How can a binder grip a surface where hydrophobic side chains lie among charged and polar ones? Covering the former is favorable, but burying the latter costs them their water and calls for partners in return. A nanobody faces this problem on the ribonuclease P protein component of a Chlamydiota bacterium. Every structure and binding outcome here is a computer prediction, not a measurement.

The target: MSRLKTNGEYRHLRSHSQSHFGQWIIIDYARFSNEESRYGITVTKKFGKAHERNRFKRIVREAFRLAPLPEGIWMNIRPLKKPQSTLDIKSDLDGFHTQQRAKTSC

The starting nanobody: QVQLVESGGSLVQPGGSLRLSCAASGRPFNISDTGWFRQAPGKEREFVAAINWKYGMTNYADSAKGRFTLSRDNTKNTVYLQMNSLKPDDTAVYYCAAEVRIPDGLKWPDDVYWGQGTQVTVSS

In silico complex, binder last:
């Protein structure tokens, strides 16, 4: 799984995305078949101070390392509220994965 | 400013039904995504259900699946949560949350707009 890197990639995702509300995060996502899965993190100054924003980014990166997602999904992660740990984000990612499997199994 | 107003919360017996409404008003009229969350006393706010306006896709927390149904009325900018087979564990303040899509897509919106909440109480 790789990272979204350019403004063009973020804009491409946003043009095709829908949102998934979790308990701690919002996942903006789109399916791009036959593409490697990618994720980005968007956190603004309204969320908190710089160290709080950086901590959020670190927690999200660690959660993605622990939560294997299927290929072909581009995601942008935004905070809904301040998580206490990586496990909070992982819980939301696991819930997202379960919902995505249910939608494709129908 | 977008304002969200929840309504429809009341006291019901176990097994009863309620329909909650979340009406949006204010400057932006294009709601992107609408979610329902709830908070029981002494607990953290938890996700219940969400609907995407553009695609109409819904998702539900495990606790809501099979009992709760989302629907929308685009002409009234209103989302409905039909709650059936209510249990005492469903007692909480129910909040709607909405994301307003902005026309320039370079950045995601900063703000999720929250309503004031509507109390649902399920007791015998």
């Amino acid at each position: 799984m790789s990272r979204l890197k350019t403004n063009g990639e973020y804009r491409h995702l946003r043009s095709h995305s829908q949102s998934h509300f979790g308990q701690w995060i919002i996942i903006d996502y789109a399916r791009f078949s036959n593409e490697e899965s990618r994720y980005g993190i968007t956190v603004t100054k309204k969320f908190g101070k710089a160290h709080e924003r950086n901590r959020f980014k670190r927690i999200v990166r660690e959660a993605f390392r622990l939560a294997p997602l299927p290929e072909g999904i581009w995601m942008n992660i935004r905070p809904l509220k301040k998580p206490q740990s990586t496990l909070d984000i992982k819980s939301d990612l696991d819930g997202f994965h379960t919902q995505q499997r249910a939608k494709t199994s129908c | 400013q977008v304002q969200l107003v929840e309504s429809g919360g009341s006291l019901v017996q176990p097994g009863g039904s309620l329909r909650l409404s979340c009406a949006a008003s204010g400057r932006p009229f294009n709601i992107s995504d609408t979610g329902w969350f709830r908070q029981a006393p002494g607990k953290e706010r938890e996700f219940v259900a969400a609907i995407n306006w553009k695609y109409g896709m819904t998702n539900y927390a495990d606790s809501a699946k099979g009992r709760f149904t989302l629907s929308r009325d685009n002409t009234k900018n209103t989302v409905y949560l039909q709650m059936n087979s209510l249990k005492p564990d469903d007692t909480a303040v129910y909040y709607c949350a909405a994301e307003v899509r902005i026309p320039d897509g370079l950045k995601w919106p900063d703000d999720v707009y929250w309503g004031q909440g509507t109390q649902v109480t399920v007791s015998s």

Numbering runs sequentially along each chain, without an antibody scheme. Each trial modifies the incumbent, the best design so far, and only improvements are carried forward.

Do G105S and D111G, both in the CDR3 loop, make a better or a worse predicted binder? Neither; it stays comparable. Ser105 only grazes target Arg14, while Gly111 gives up a salt bridge to target Lys46. Binder Trp108 also loses contacts with target Asn76 and Arg78, so these interactions appear dispensable.

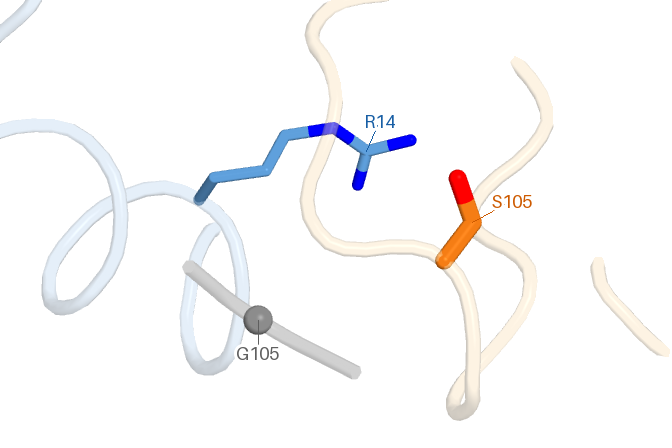
G105S near target Arg14, with the old binder overlaid on the new pose (old side chain gray, new orange, target blue). These views use one predicted model apiece and draw its polar contacts as dashes; the discussion ignores those that don't recur across predictions.

Which way does predicted binding move with R101K and K107E in CDR3? Downward. Binder Arg101 and Lys107 both lie near target Arg14, so a glutamate might seem welcome. The variant has no reliable pose, however, and contacts cannot explain the decline.

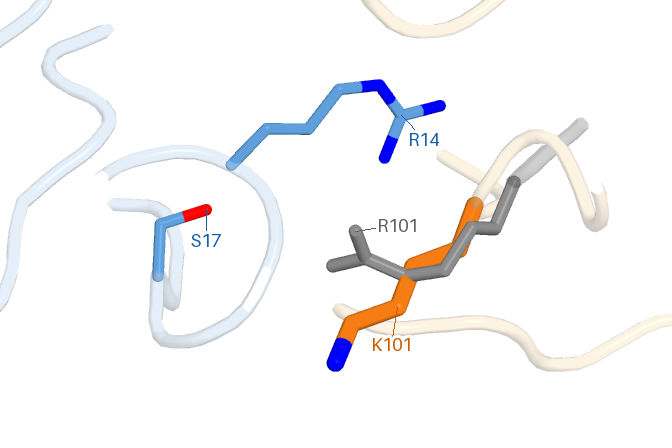
R101K beside target Arg14 and Ser17.

Would L106I and D110N in CDR3 be a gain or a loss for modelled binding? A loss. Leu106 only brushes target Arg11, whereas Asp110 hydrogen-bonds to target Thr44 and rests against Lys46. Removing a negative charge beside that lysine may hurt, but the variant's placement is too uncertain to tell.

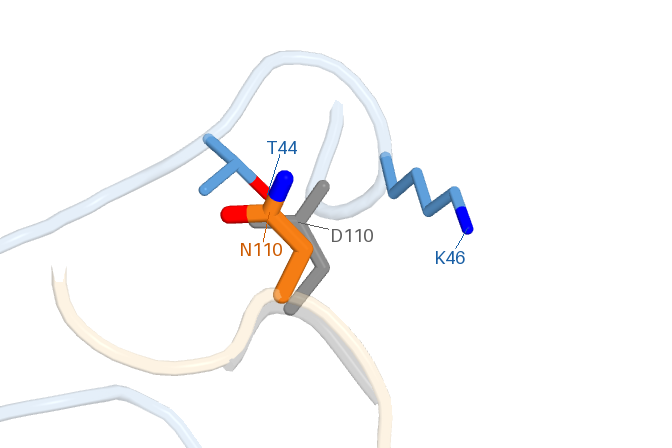
D110N with target Thr44 and Lys46.

Is it true that N59S in CDR2 and I102V in CDR3 would cost some predicted binding? True, binding is expected to fall. Asn59 lies against target His20, and Ile102 skims target Arg14. Shorter side chains may reach less well, though no dependable pose confirms this.

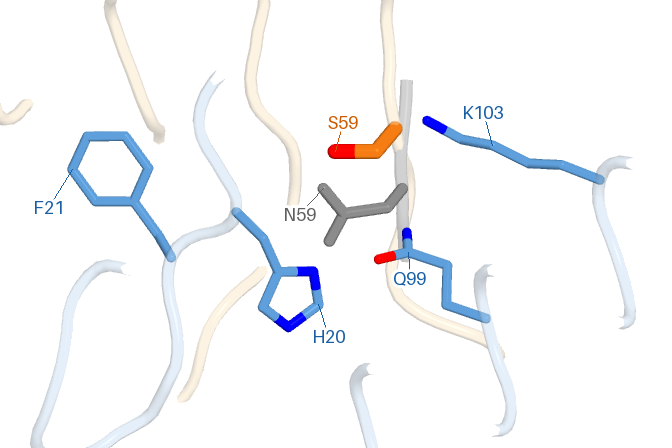
N59S among target His20, Phe21, Gln99 and Lys103.

What is the likely effect of G35W in CDR1 and M57N in CDR2? Likely a loss in computed binding. Gly35 sits at the edge of target Phe21, where tryptophan may not fit, and Met57 leans on target Lys103. The variant finds no convincing pose, and either change could be responsible.

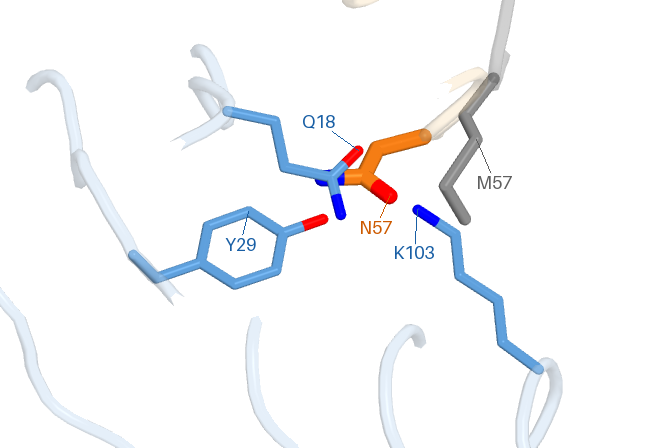
M57N overlaid on the earlier pose, near target Gln18, Tyr29 and Lys103.

Is the variant with N59D and L106G predicted to bind more strongly or more weakly than the incumbent? More weakly, and its pose is uncertain. Aspartate adds charge where Asn59 meets target His20, while glycine may loosen CDR3. Two setbacks now involve binder Asn59, suggesting that it matters, though neither isolates it.

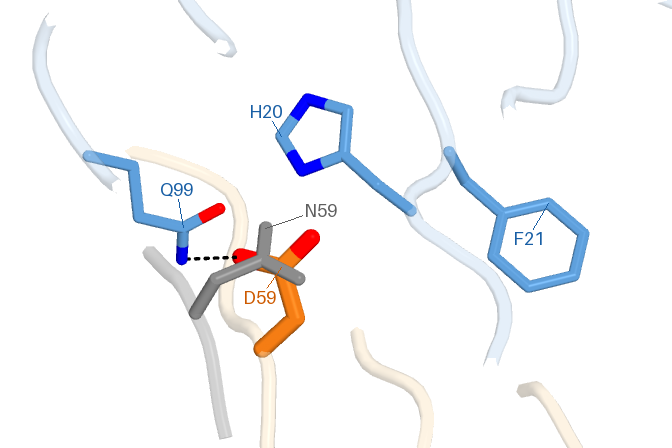
N59D beside target His20, Phe21 and Gln99.

Would you expect a better or a worse binder from M57W and G105Y? Neither; the prediction stays comparable. Trp57 settles against target Gln18 in place of Lys103, Tyr105 scarcely reaches target Arg14, and binder Trp108 loses its hydrogen bond to target Asn76. The extra aromatic bulk seems to rearrange contacts without benefit.

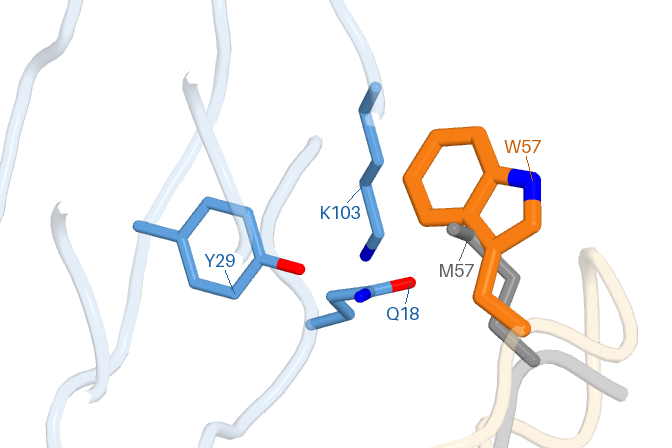
M57W with target Gln18, Tyr29 and Lys103.

In which direction do W108L and D111P in CDR3 move modelled binding? Downward. Trp108 spreads across target Leu13, Arg14, Asp28, Thr42, Asn76 and Arg78, and Asp111 pairs with target Lys46. Leucine offers less surface and proline constrains the backbone, but without a trustworthy pose the cause remains open.

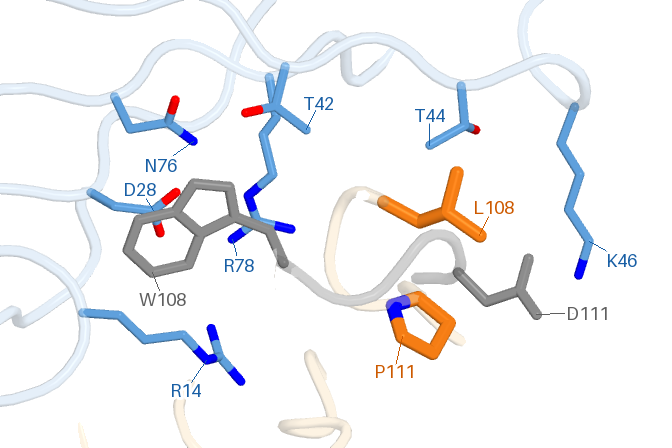
W108L and D111P overlaid on the earlier pose, near target Arg14, Asp28, Lys46, Asn76 and Arg78.

Would D33V in CDR1 and K107S in CDR3 be a gain or a loss? A large predicted gain, and this design becomes the incumbent. Val33 meets target Ser19 and Phe21 just as aspartate does, but a nonpolar side chain probably suits the aromatic ring better. Ser107 still grazes target Arg14, now without a like charge. Binder Phe47 gains a backbone hydrogen bond to target Gln23, while Trp108 loses its bond to target Asn76. The two changes share the credit, since neither is tested alone.

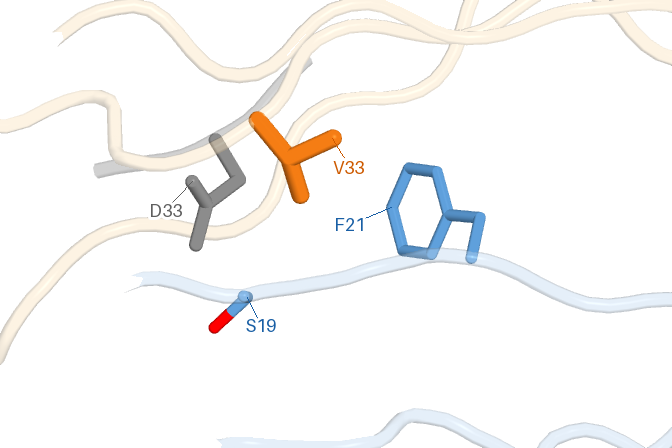
D33V beside target Ser19 and Phe21.

True or false: would S32P in CDR1 and T58D in CDR2 cost binding? True, predicted binding drops sharply. In the incumbent, Ser32 hydrogen-bonds to target Ser19, and the Thr58 backbone bonds to target Gln99. Proline cannot donate a hydrogen bond and may distort the loop, while aspartate adds charge. With no reliable pose, both remain suspects.

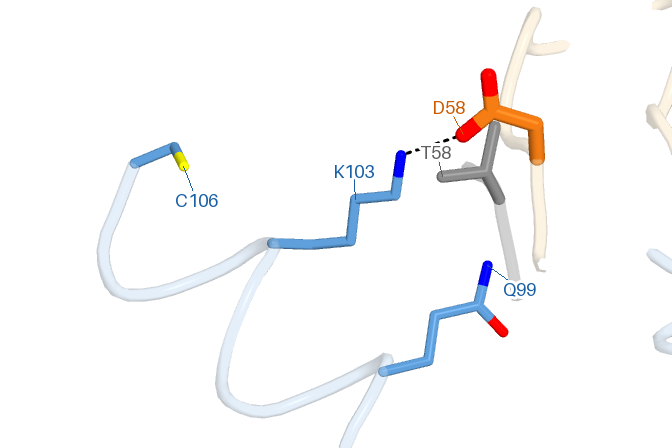
T58D near target Gln99, Lys103 and Cys106.

What are Y55D and M57S in CDR2 likely to do? They bring a predicted gain, and both are carried forward. Tyr55 lies against target Gln18, and Met57 now against target Gln99 and Gln100. Their replacements both engage target Lys103, Asp55 through a salt bridge and Ser57 through a hydrogen bond. Binder Asn52 also gains a bond to target Gln18. This polar pairing apparently outweighs two drawbacks at target Arg14, which loses a bond to binder Gly105 and lies close to the positive binder Arg101.

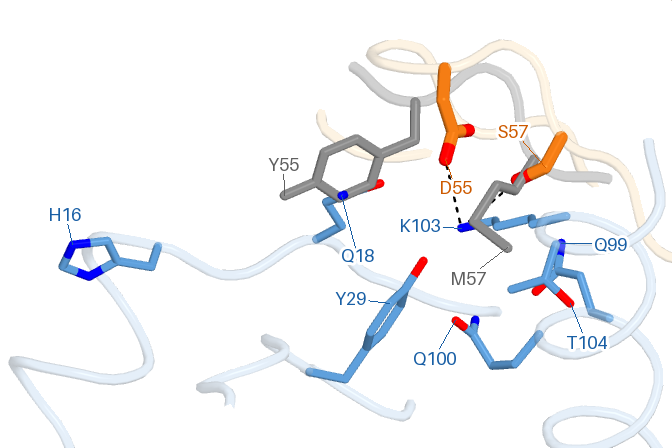
Y55D and M57S among target Gln18, Gln99, Gln100 and Lys103.

Is a variant with D55G and D110H stronger or weaker than this incumbent? Far weaker, by prediction. Gly55 forfeits the salt bridge to target Lys103, while position 110 swaps a faint contact with target Thr44 for one with Arg78. Hydrogen bonds from binder Ser32 and Asn52 disappear too. The lost bridge is a plausible cause, although replacing Asp110 has accompanied a decline before.

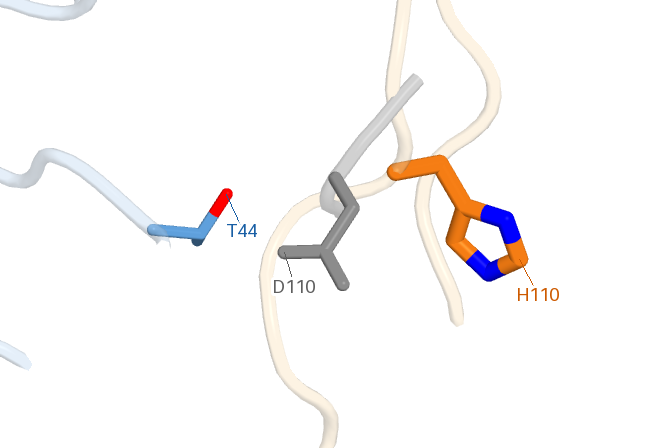
D110H near target Thr44.

Do V100L and G105S in CDR3 give a better or a worse binder? A worse one in the model. Neither residue at 100 contacts the target steadily, and Ser105 merely brushes target Arg14. Binder Ser57 loses its hydrogen bond to target Lys103, hinting at an indirect effect that the local contacts do not explain.

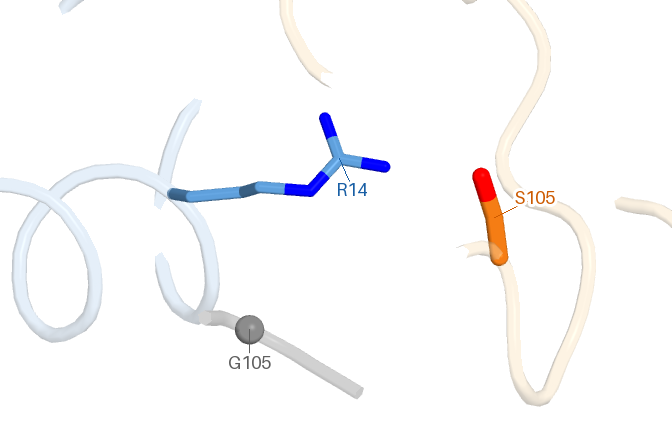
G105S near target Arg14, with the old binder overlaid on the new pose.

Where does predicted binding go with R101K and G105T? Nowhere; it stays about flat. Arg101 hydrogen-bonds to target Ser17 and Ser19 but sits near the positive Arg14 and Arg78. Lys101 makes only glancing contacts, while Thr105 adds a backbone bond to target Arg14. Gains and losses may cancel.

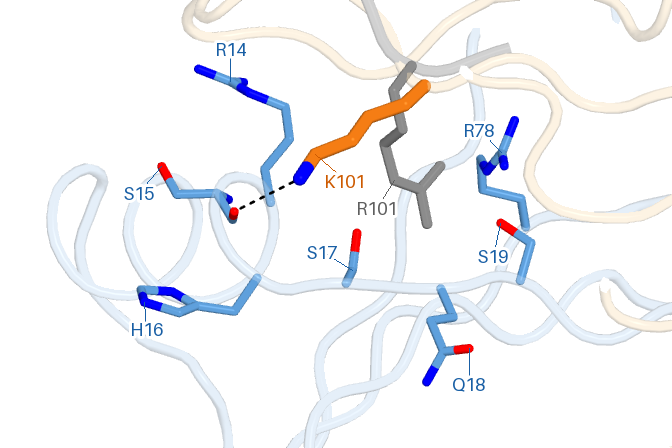
R101K with target Arg14, Ser17, Ser19 and Arg78.

Would E99I and I102F in CDR3 be a gain or a loss? A predicted gain, giving a new incumbent. Binder Glu99 forms a salt bridge with target Arg78 and a hydrogen bond to Ser19, but also lies against Phe21 and near the negative Asp28. Ile99 instead nestles against target Ser19, Phe21 and Ile26, while nearby CDR3 hydrogen bonds rearrange. Hydrophobic packing plausibly suits this spot better than charge. Position 102 has no steady target contact before or after, though it could contribute indirectly.

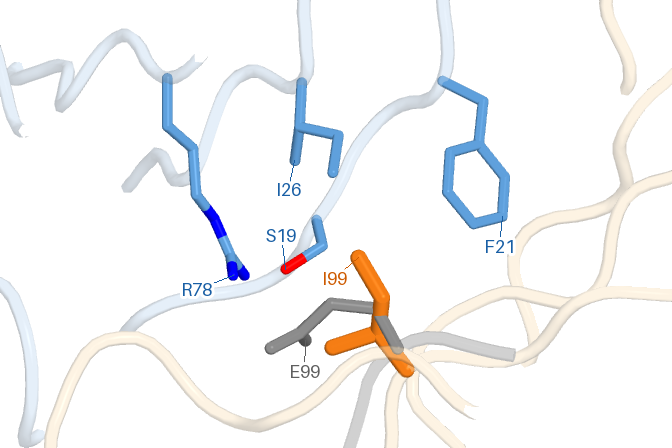
E99I among target Ser19, Phe21, Ile26 and Arg78.

Is it true that S32K and W108P would cost binding? False; predicted binding is retained. Pro108 abandons tryptophan's contacts with target Leu13, Arg14, Asp28 and Asn76, and binder Pro109 loses its packing too. Lys32 hydrogen-bonds to target Ser17 and Ser19 and rests on Gln18. Either it compensates, or Trp108 matters less than its broad footprint suggests.

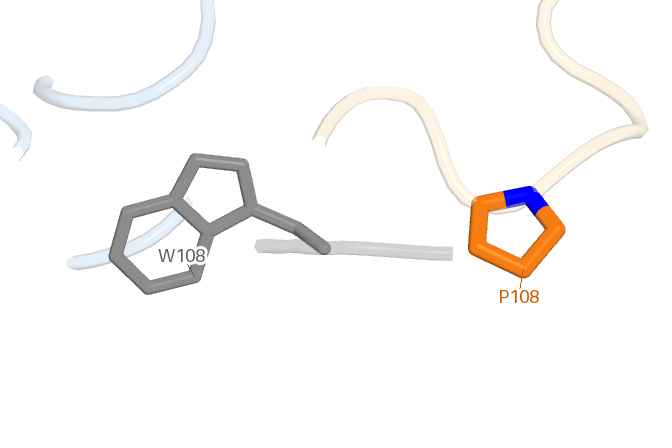
W108P, with the old binder overlaid on the new pose and no target residue close enough to draw.

What is the likely effect of S32L and V33A in CDR1? Likely no real change in computed binding. Leu32 drops serine's hydrogen bond to the backbone of target Ser19, and binder Phe47 loses its bond to target Gln23. Ala33 still meets target Ser19 and Phe21, suggesting that a small nonpolar side chain suffices.

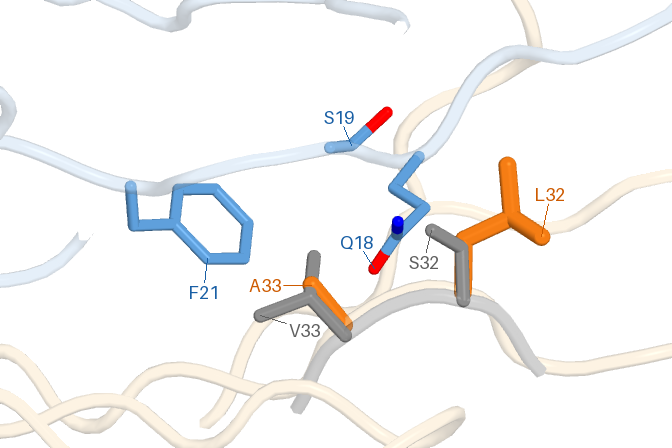
S32L and V33A beside target Gln18, Ser19 and Phe21.

The best design overall carries D33V, Y55D, M57S, E99I, I102F and K107S. It is predicted to bind far better than the start, with a confidently modelled interface.

Its sequence: QVQLVESGGSLVQPGGSLRLSCAASGRPFNISVTGWFRQAPGKEREFVAAINWKDGSTNYADSAKGRFTLSRDNTKNTVYLQMNSLKPDDTAVYYCAAIVRFPDGLSWPDDVYWGQGTQVTVSS

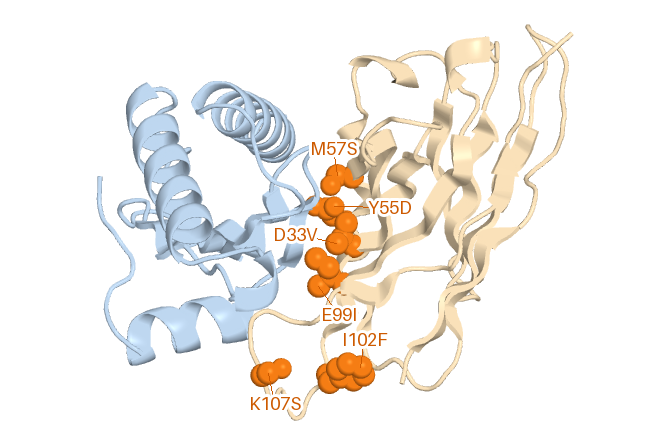
The final complex, with the target pale blue, the binder pale orange and side chains that differ from the start as orange spheres.

The predictions favor a nonpolar enclosure for target Phe21, built from binder Val33, Phe37, Phe47, Ala50, Ala97, Ile99 and Val112. Position 33 suits a small hydrophobic side chain and position 99 an aliphatic one, even at the price of a salt bridge. Around this core they favor polar partners: an acid at binder 55 for target Lys103, a hydroxyl at 57 for target Gln99 and Lys103, and asparagines at 52 and 59 for target Gln18 and the Phe21 backbone. Binder Trp108 covers much surface but can be replaced, at least alongside Lys32.

Because every change comes paired with another, rules for single positions remain inferences. Within that limit, the predictions favor keeping acids away from binder positions 33 and 99, avoiding bulk at 35 and proline at 32, and leaving Asp55, Asn59 and Asp110 in place.